The target is bacterial 7,8-dihydroneopterin aldolase.

Target sequence: MEAKLKLENIEIYAYHGCLEHERKVGNRFRVDFECVYPALSAATSDNLQDALDYSQIYALITREMAQSSNLLENVTYRILNAVRNEFPLITNASVTVAKYNPPLGGQVFASSITMSF

Starting nanobody, numbered sequentially along the chain: DVQLVESGGGLVQPGGSLRLSCAASGRTLSDDTVGWFRQAPGKEREFVVAIYWNGRTFDAVSLEGRFTISRDNAKNTVYLQINSLRPEDTAVYYCASGKGLRSGRRPREEGFDYWGQGTLVTVSS

All structures and effects on binding described here are computer predictions, not measurements.

The first step tests Y52->W in the binder's CDR2 together with R108->K in CDR3, and the predicted verdict is strongly detrimental. In the starting design, Y52 rests against target L89 and R108 forms a salt bridge with target E86. The variant has no reliable placement on the target. Tryptophan may be too bulky, or lysine may not reproduce arginine's pairing, but the two effects cannot be separated. Neither change is kept.

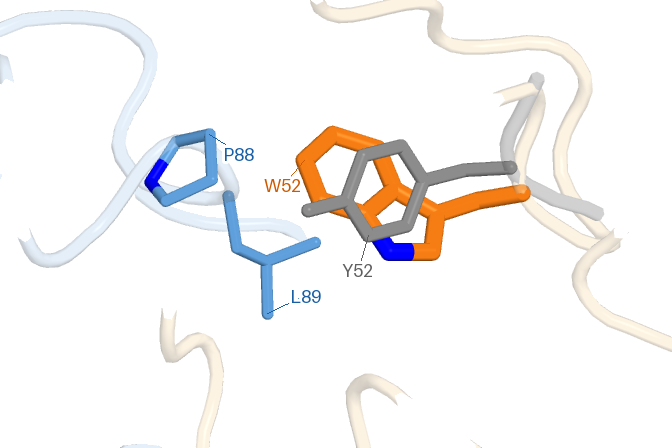
Y52->W beside target P88 and L89, with the old side chain in gray, the new one in orange and target residues in blue. Dashes in these pictures mark polar contacts in a single prediction; the text goes by what most predictions agree on, which may be fewer bonds.

Next comes S103->H in CDR3, and predicted affinity worsens sharply. The serine only grazes target Q49, D50, A51, L52 and F87, yet with histidine the complex can no longer be modelled with confidence. A residue that makes little contact may still have little room around it, and a ring could be too much here. S103 stays.

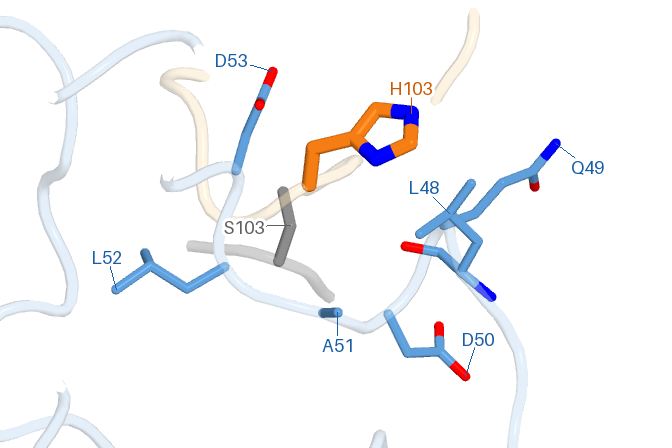
S103->H beside the target stretch from L48 to D53.

With G104->Y and R105->N both in CDR3, the binder is predicted to hold the target more tightly. Glycine, lacking a side chain, only brushed target residues E86 to L89. Tyrosine packs against target Y37, P38, A51, L52 and L89, a largely nonpolar patch well suited to a ring, and hydrogen-bonds to the P38 backbone. N105 keeps the arginine's contact with target F87, and its amide adds hydrogen bonds to target Q56 and E86.

Binder R102 loses its hydrogen bond to target S41, but the new contacts apparently outweigh that. Either change could contribute, and the pair becomes the best design so far.

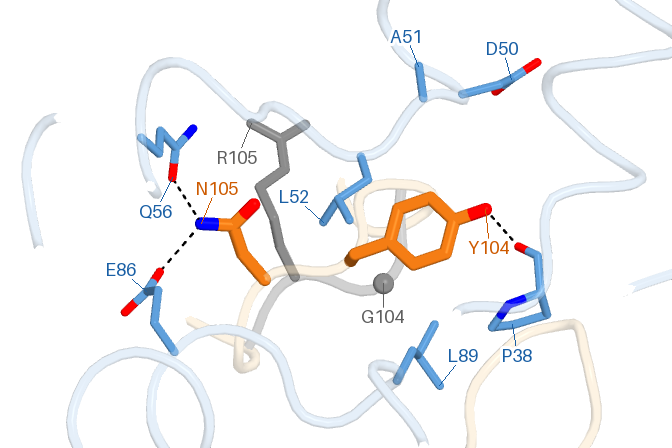
G104->Y and R105->N among target P38, A51, L52, Q56, E86 and L89.

The next variant adds N54->T in CDR2 and R106->K in CDR3 to that design, and is predicted to bind about equally well. Threonine turns a glancing contact with target P38 and L89 into proper packing. Lysine loses the arginine's hydrogen bond to the target N85 backbone, but still lies against target E86 and P88 and keeps the backbone-to-backbone bond with E86. Both changes may be harmless, or a gain may cancel a loss. Neither is carried forward.

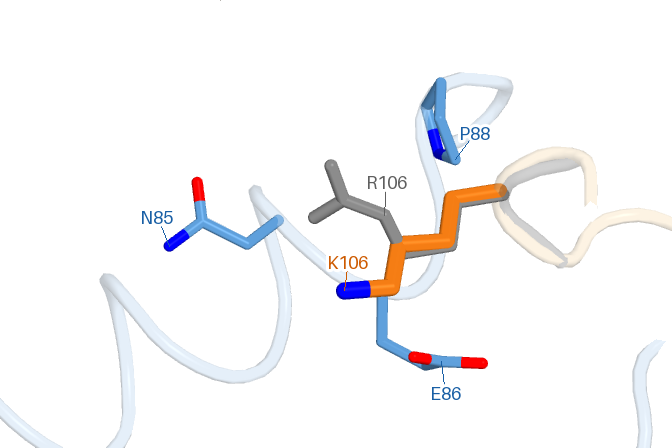
R106->K near target N85, E86 and P88.

Compared with the best design so far, R102->K in CDR3 ranks higher for predicted binding. The arginine by now makes only faint contact with target S41, Q49 and D50. Lysine settles against S41 and D50, and its backbone hydrogen-bonds to D50. Both side chains are positive, so the benefit probably comes from fit, with the slimmer lysine letting the loop sit closer. K102 is kept.

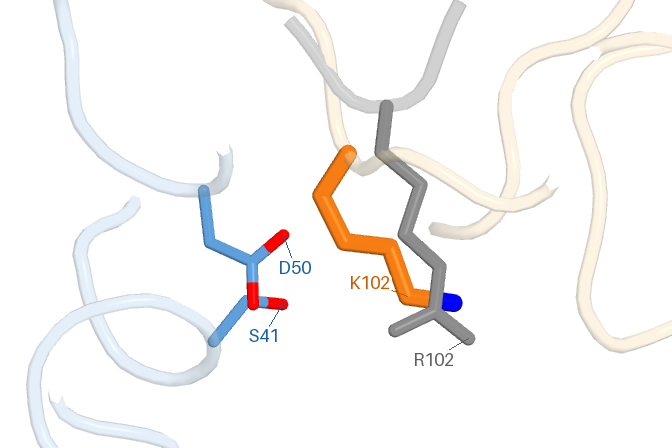
R102->K beside target S41 and D50.

For Y104->F combined with R108->F, the computed consequence is a large loss of binding. Binder Y104 had been packing into its patch and bonding to the target P38 backbone, while R108 paired with target E86. Phenylalanine can make neither the hydrogen bond nor the salt bridge, and no dependable binding arrangement emerges. Either loss could be responsible, and both changes are dropped.

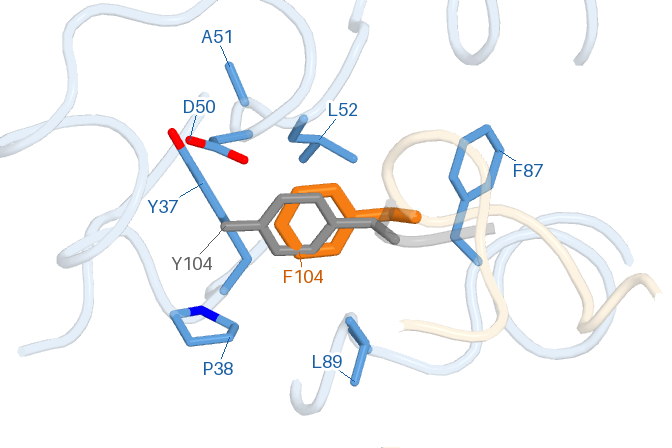
Y104->F among target Y37, P38, A51, L52 and L89.

The following step pairs F58->Y in CDR2 with L101->G in CDR3, and the predicted verdict is beneficial. Tyrosine lies against target P88 just as phenylalanine did, a common pairing of an aromatic ring with proline. Glycine gives up the leucine's contact with target Q49 and makes no lasting one of its own. The contacts do not explain the gain, though a more flexible CDR3 is one possibility. Both changes enter the best design so far.

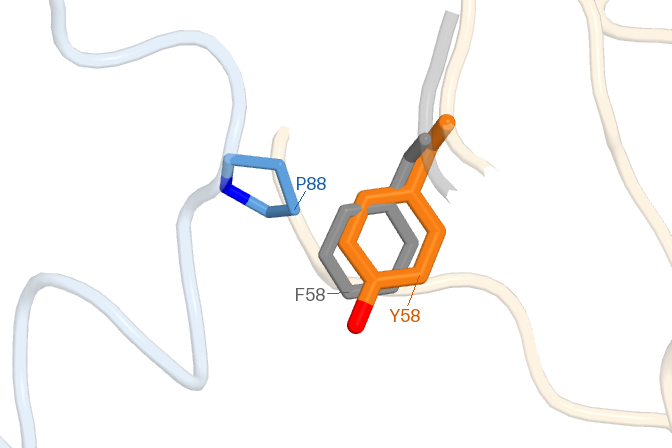
F58->Y next to target P88.

With S103->N and N105->S in CDR3, predicted affinity falls steeply. Position 103 goes from brushing target L89 to brushing Q49, A51, L52, D53 and F87, without gripping any. The shorter serine at 105 loses the hydrogen bonds to target Q56 and E86, along with close packing on E86 and F87.

The effects spread. Binder Y52 gains contact with target P88 and binder K99 forms a salt bridge with target D50, but binder K102 leaves D50 and binder W53 loses a hydrogen bond it had been making to target S41. This suggests a shifted interface whose new contacts do not repay the old ones. The pair is set aside.

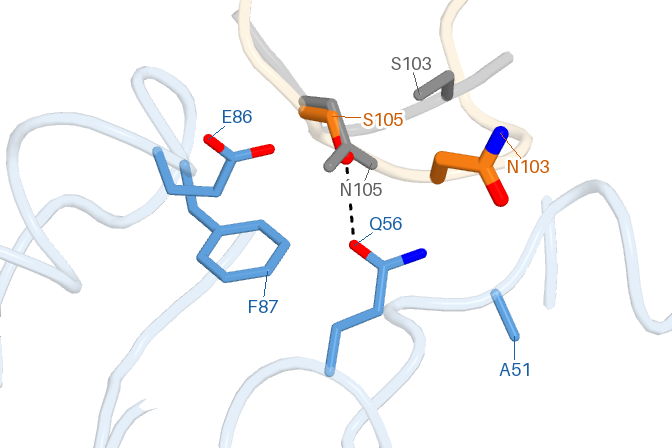
S103->N and N105->S near target A51, Q56, E86 and F87.

Once Y58->W and R106->E are introduced, the binder is expected to hold the target far more loosely. Binder Y58 and R106 both lay against target P88, and R106 also held target E86 through a backbone bond and, in this design, a salt bridge. The variant finds no convincing position. Glutamate would put a negative charge beside E86, making repulsion a plausible cause, although the larger ring at 58 may also interfere. Neither change stays.

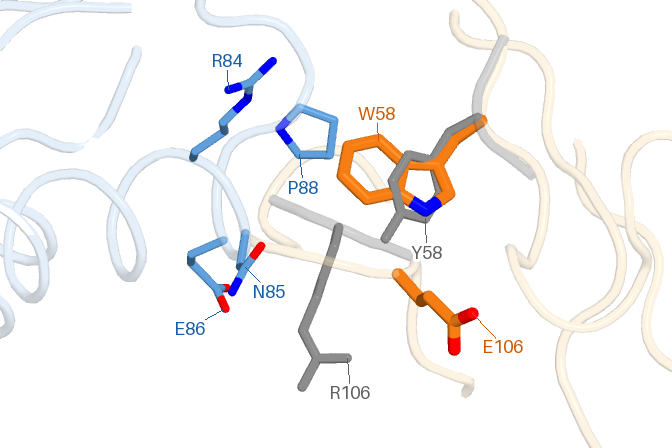
Y58->W and R106->E laid onto the earlier design's pose, near target R84, N85, E86 and P88.

Built from the best design so far, the Y104->I variant is by far the weaker predicted binder. Isoleucine still touches target Y37, L52 and L89, but loses P38, A51 and the hydrogen bond to the P38 backbone. The binder's W53 bond to target S41 and K102 contact with target D50 also disappear. Nonpolar character alone seems insufficient, since a short, branched side chain cannot span the patch. Y104 remains.

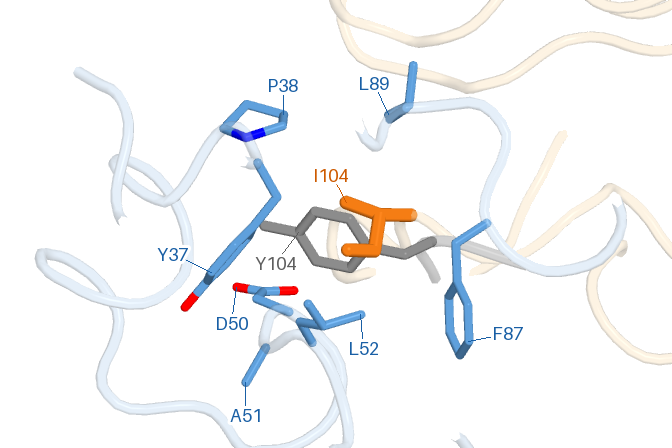
Y104->I among target Y37, P38, A51, L52 and L89.

Against the same design, Y52->L in CDR2 ranks much lower for predicted binding. The tyrosine packed against target L89, and leucine might seem a reasonable partner for another leucine, yet the variant cannot be placed with any certainty. Tyrosine's particular shape may matter, perhaps also in supporting neighboring binder residues. Unlike the earlier tryptophan, this change comes alone, so it shows that position 52 itself is sensitive. It is discarded.

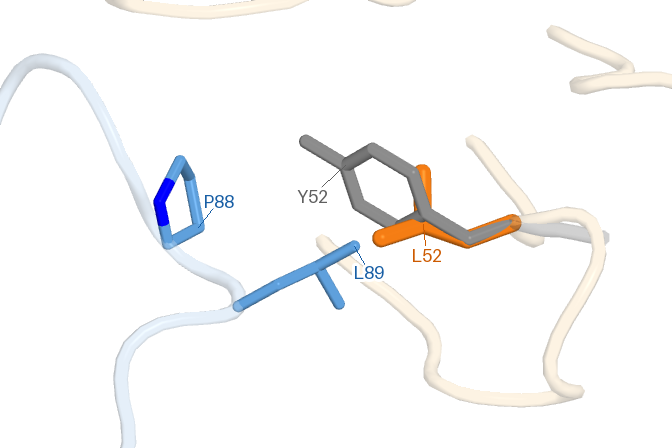
Y52->L laid onto the earlier design's pose, beside target P88 and L89.

For Y104->W, the predicted result is a large loss. Tryptophan preserves packing against target Y37, P38, L52 and L89, but gives up A51 and the hydrogen bond to the P38 backbone. Binder W53 again loses its bond to target S41. A larger aromatic ring is therefore no substitute, probably because it cannot put a donor where tyrosine holds its hydroxyl. The tyrosine is retained.

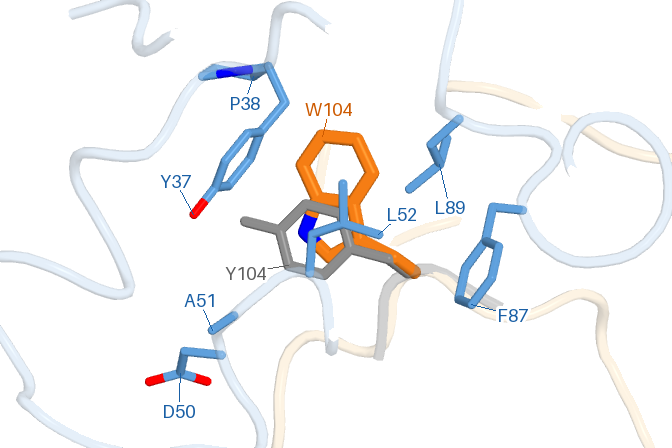
Y104->W among target Y37, P38, A51, L52 and L89.

The next step combines N105->F with R108->H, and the computed verdict is heavily unfavorable. Phenylalanine packs against target Q56 and F87 but cannot make the asparagine's hydrogen bonds to Q56 and E86. Histidine, shorter than arginine and usually uncharged, loses the salt bridge to E86 and has no stable contact with the target. The bond from binder W53 to target S41 goes too. Removing two polar partners of E86 at once likely explains the drop, though their shares are unknown. Both changes are rejected.

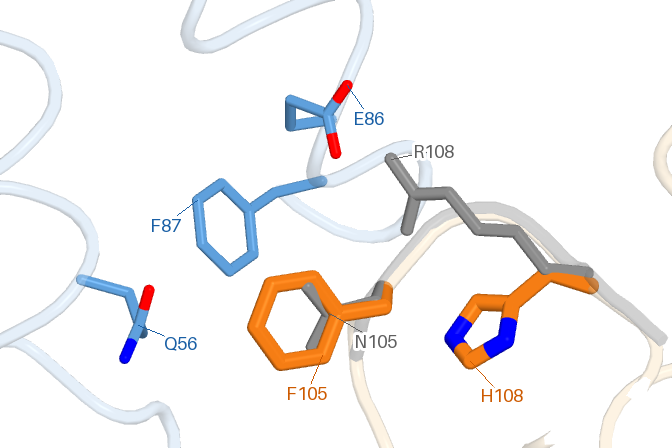
N105->F and R108->H near target Q56, E86 and F87.

With Y104->N, predicted affinity declines greatly. Of the tyrosine's packing partners on the target, asparagine keeps only L89. The P38 backbone bond is gone, and binder K102 no longer rests on target D50. Asparagine can donate hydrogen bonds but is presumably too short to reach this one or cover the nonpolar surface. Together with isoleucine and tryptophan, it suggests that the site needs both tyrosine's shape and its hydroxyl. Y104 stays.

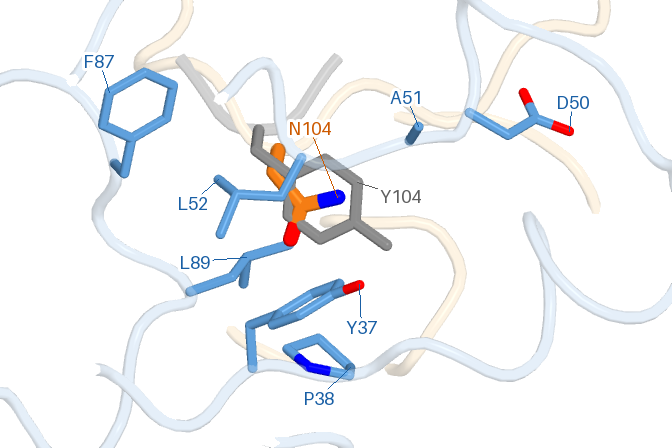
Y104->N among target Y37, P38, A51, L52 and L89.

When R56->N is made in CDR2, the binder is predicted to hold the target much as before. Asparagine maintains the contact with target L89 but loses the arginine's hydrogen bond to the target P88 backbone. That bond, and the positive charge, apparently add little, perhaps because water can satisfy the same groups. With no gain, the design keeps R56.

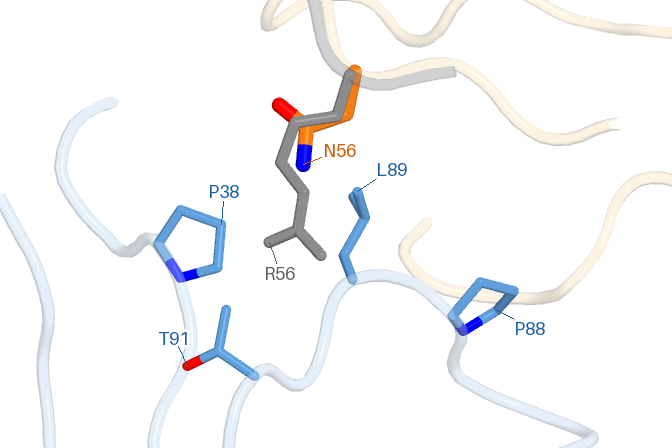
R56->N near target P38, P88, L89 and T91.

The R106->V variant, made from the best design so far, is the weaker binder in the prediction. Valine keeps the backbone-to-backbone bond with target E86 and still touches target P88, but loses the salt bridge and packing with E86. The surviving contacts may be why the loss is not larger. Since lysine was tolerated in an earlier pair, a long, positive side chain appears to suit this position. R106 is retained.

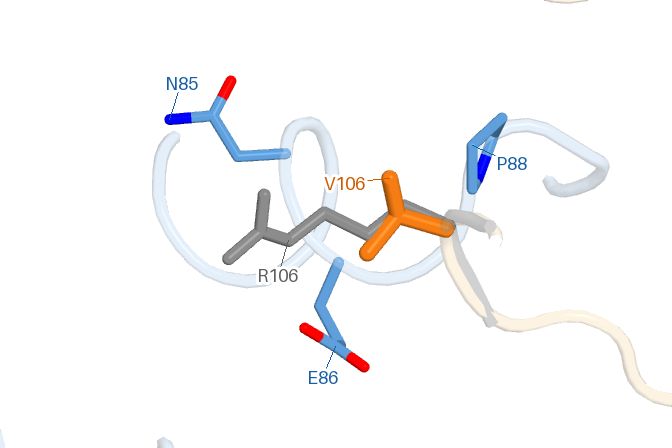
R106->V near target N85, E86 and P88.

Set against the best design so far, N105->S alone ranks lower for predicted binding. Serine keeps a hydrogen bond to target Q56 but loses the one to E86 and the packing against E86 and F87, while binder W53 loses its bond to target S41. Asparagine seems to have the reach to link Q56 and E86, so it stays. The drop is smaller than when S103->N accompanied this change, which suggests that enlarging residue 103 did harm of its own.

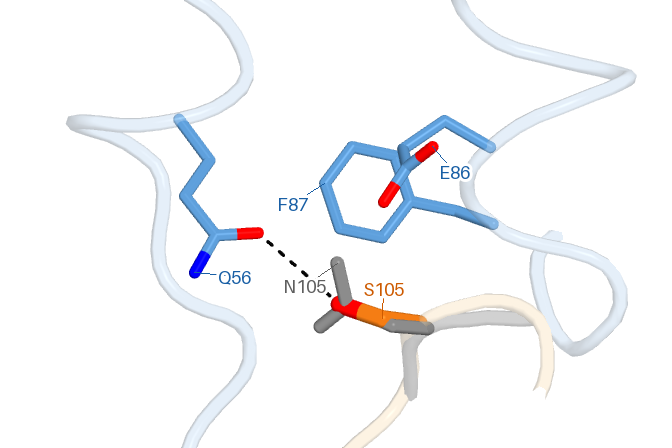
N105->S near target Q56, E86 and F87.

The best design overall carries F58->Y, L101->G, R102->K, G104->Y and R105->N. It is predicted to bind far better than the starting nanobody, with a confidently modelled interface.

Final sequence: DVQLVESGGGLVQPGGSLRLSCAASGRTLSDDTVGWFRQAPGKEREFVVAIYWNGRTYDAVSLEGRFTISRDNAKNTVYLQINSLRPEDTAVYYCASGKGGKSYNRPREEGFDYWGQGTLVTVSS

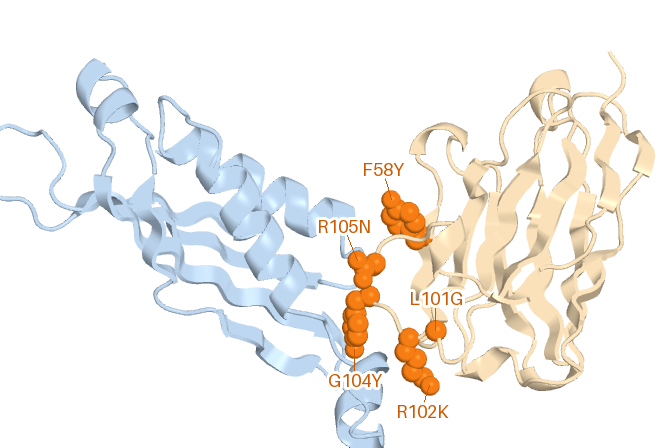
The final complex, with the target in pale blue, the binder in pale orange and side chains that differ from the start as orange spheres.

The predictions favor a binder that covers this target's nonpolar patch and surrounds its E86 with polar partners. At binder position 104 they favor tyrosine, packed against target Y37, P38, A51, L52 and L89 and bonded to the P38 backbone. Around target E86, they favor asparagine at 105, which also reaches target Q56, and a long, positive side chain at 106. Arginine at 108 is worth preserving for its salt bridge, although it was only ever replaced alongside another change.

Elsewhere, the favored binder has lysine at 102 against target S41 and D50, a small serine at 103, and aromatic residues on the target's P88 and L89: Y52, W53 and Y58. Position 56 tolerates asparagine, and the leucine at 101 appears dispensable. The predictions argue against replacing Y104 or Y52, adding bulk at 103, shortening 105 or 106, and stripping hydrogen-bond donors or positive charge from around target E86.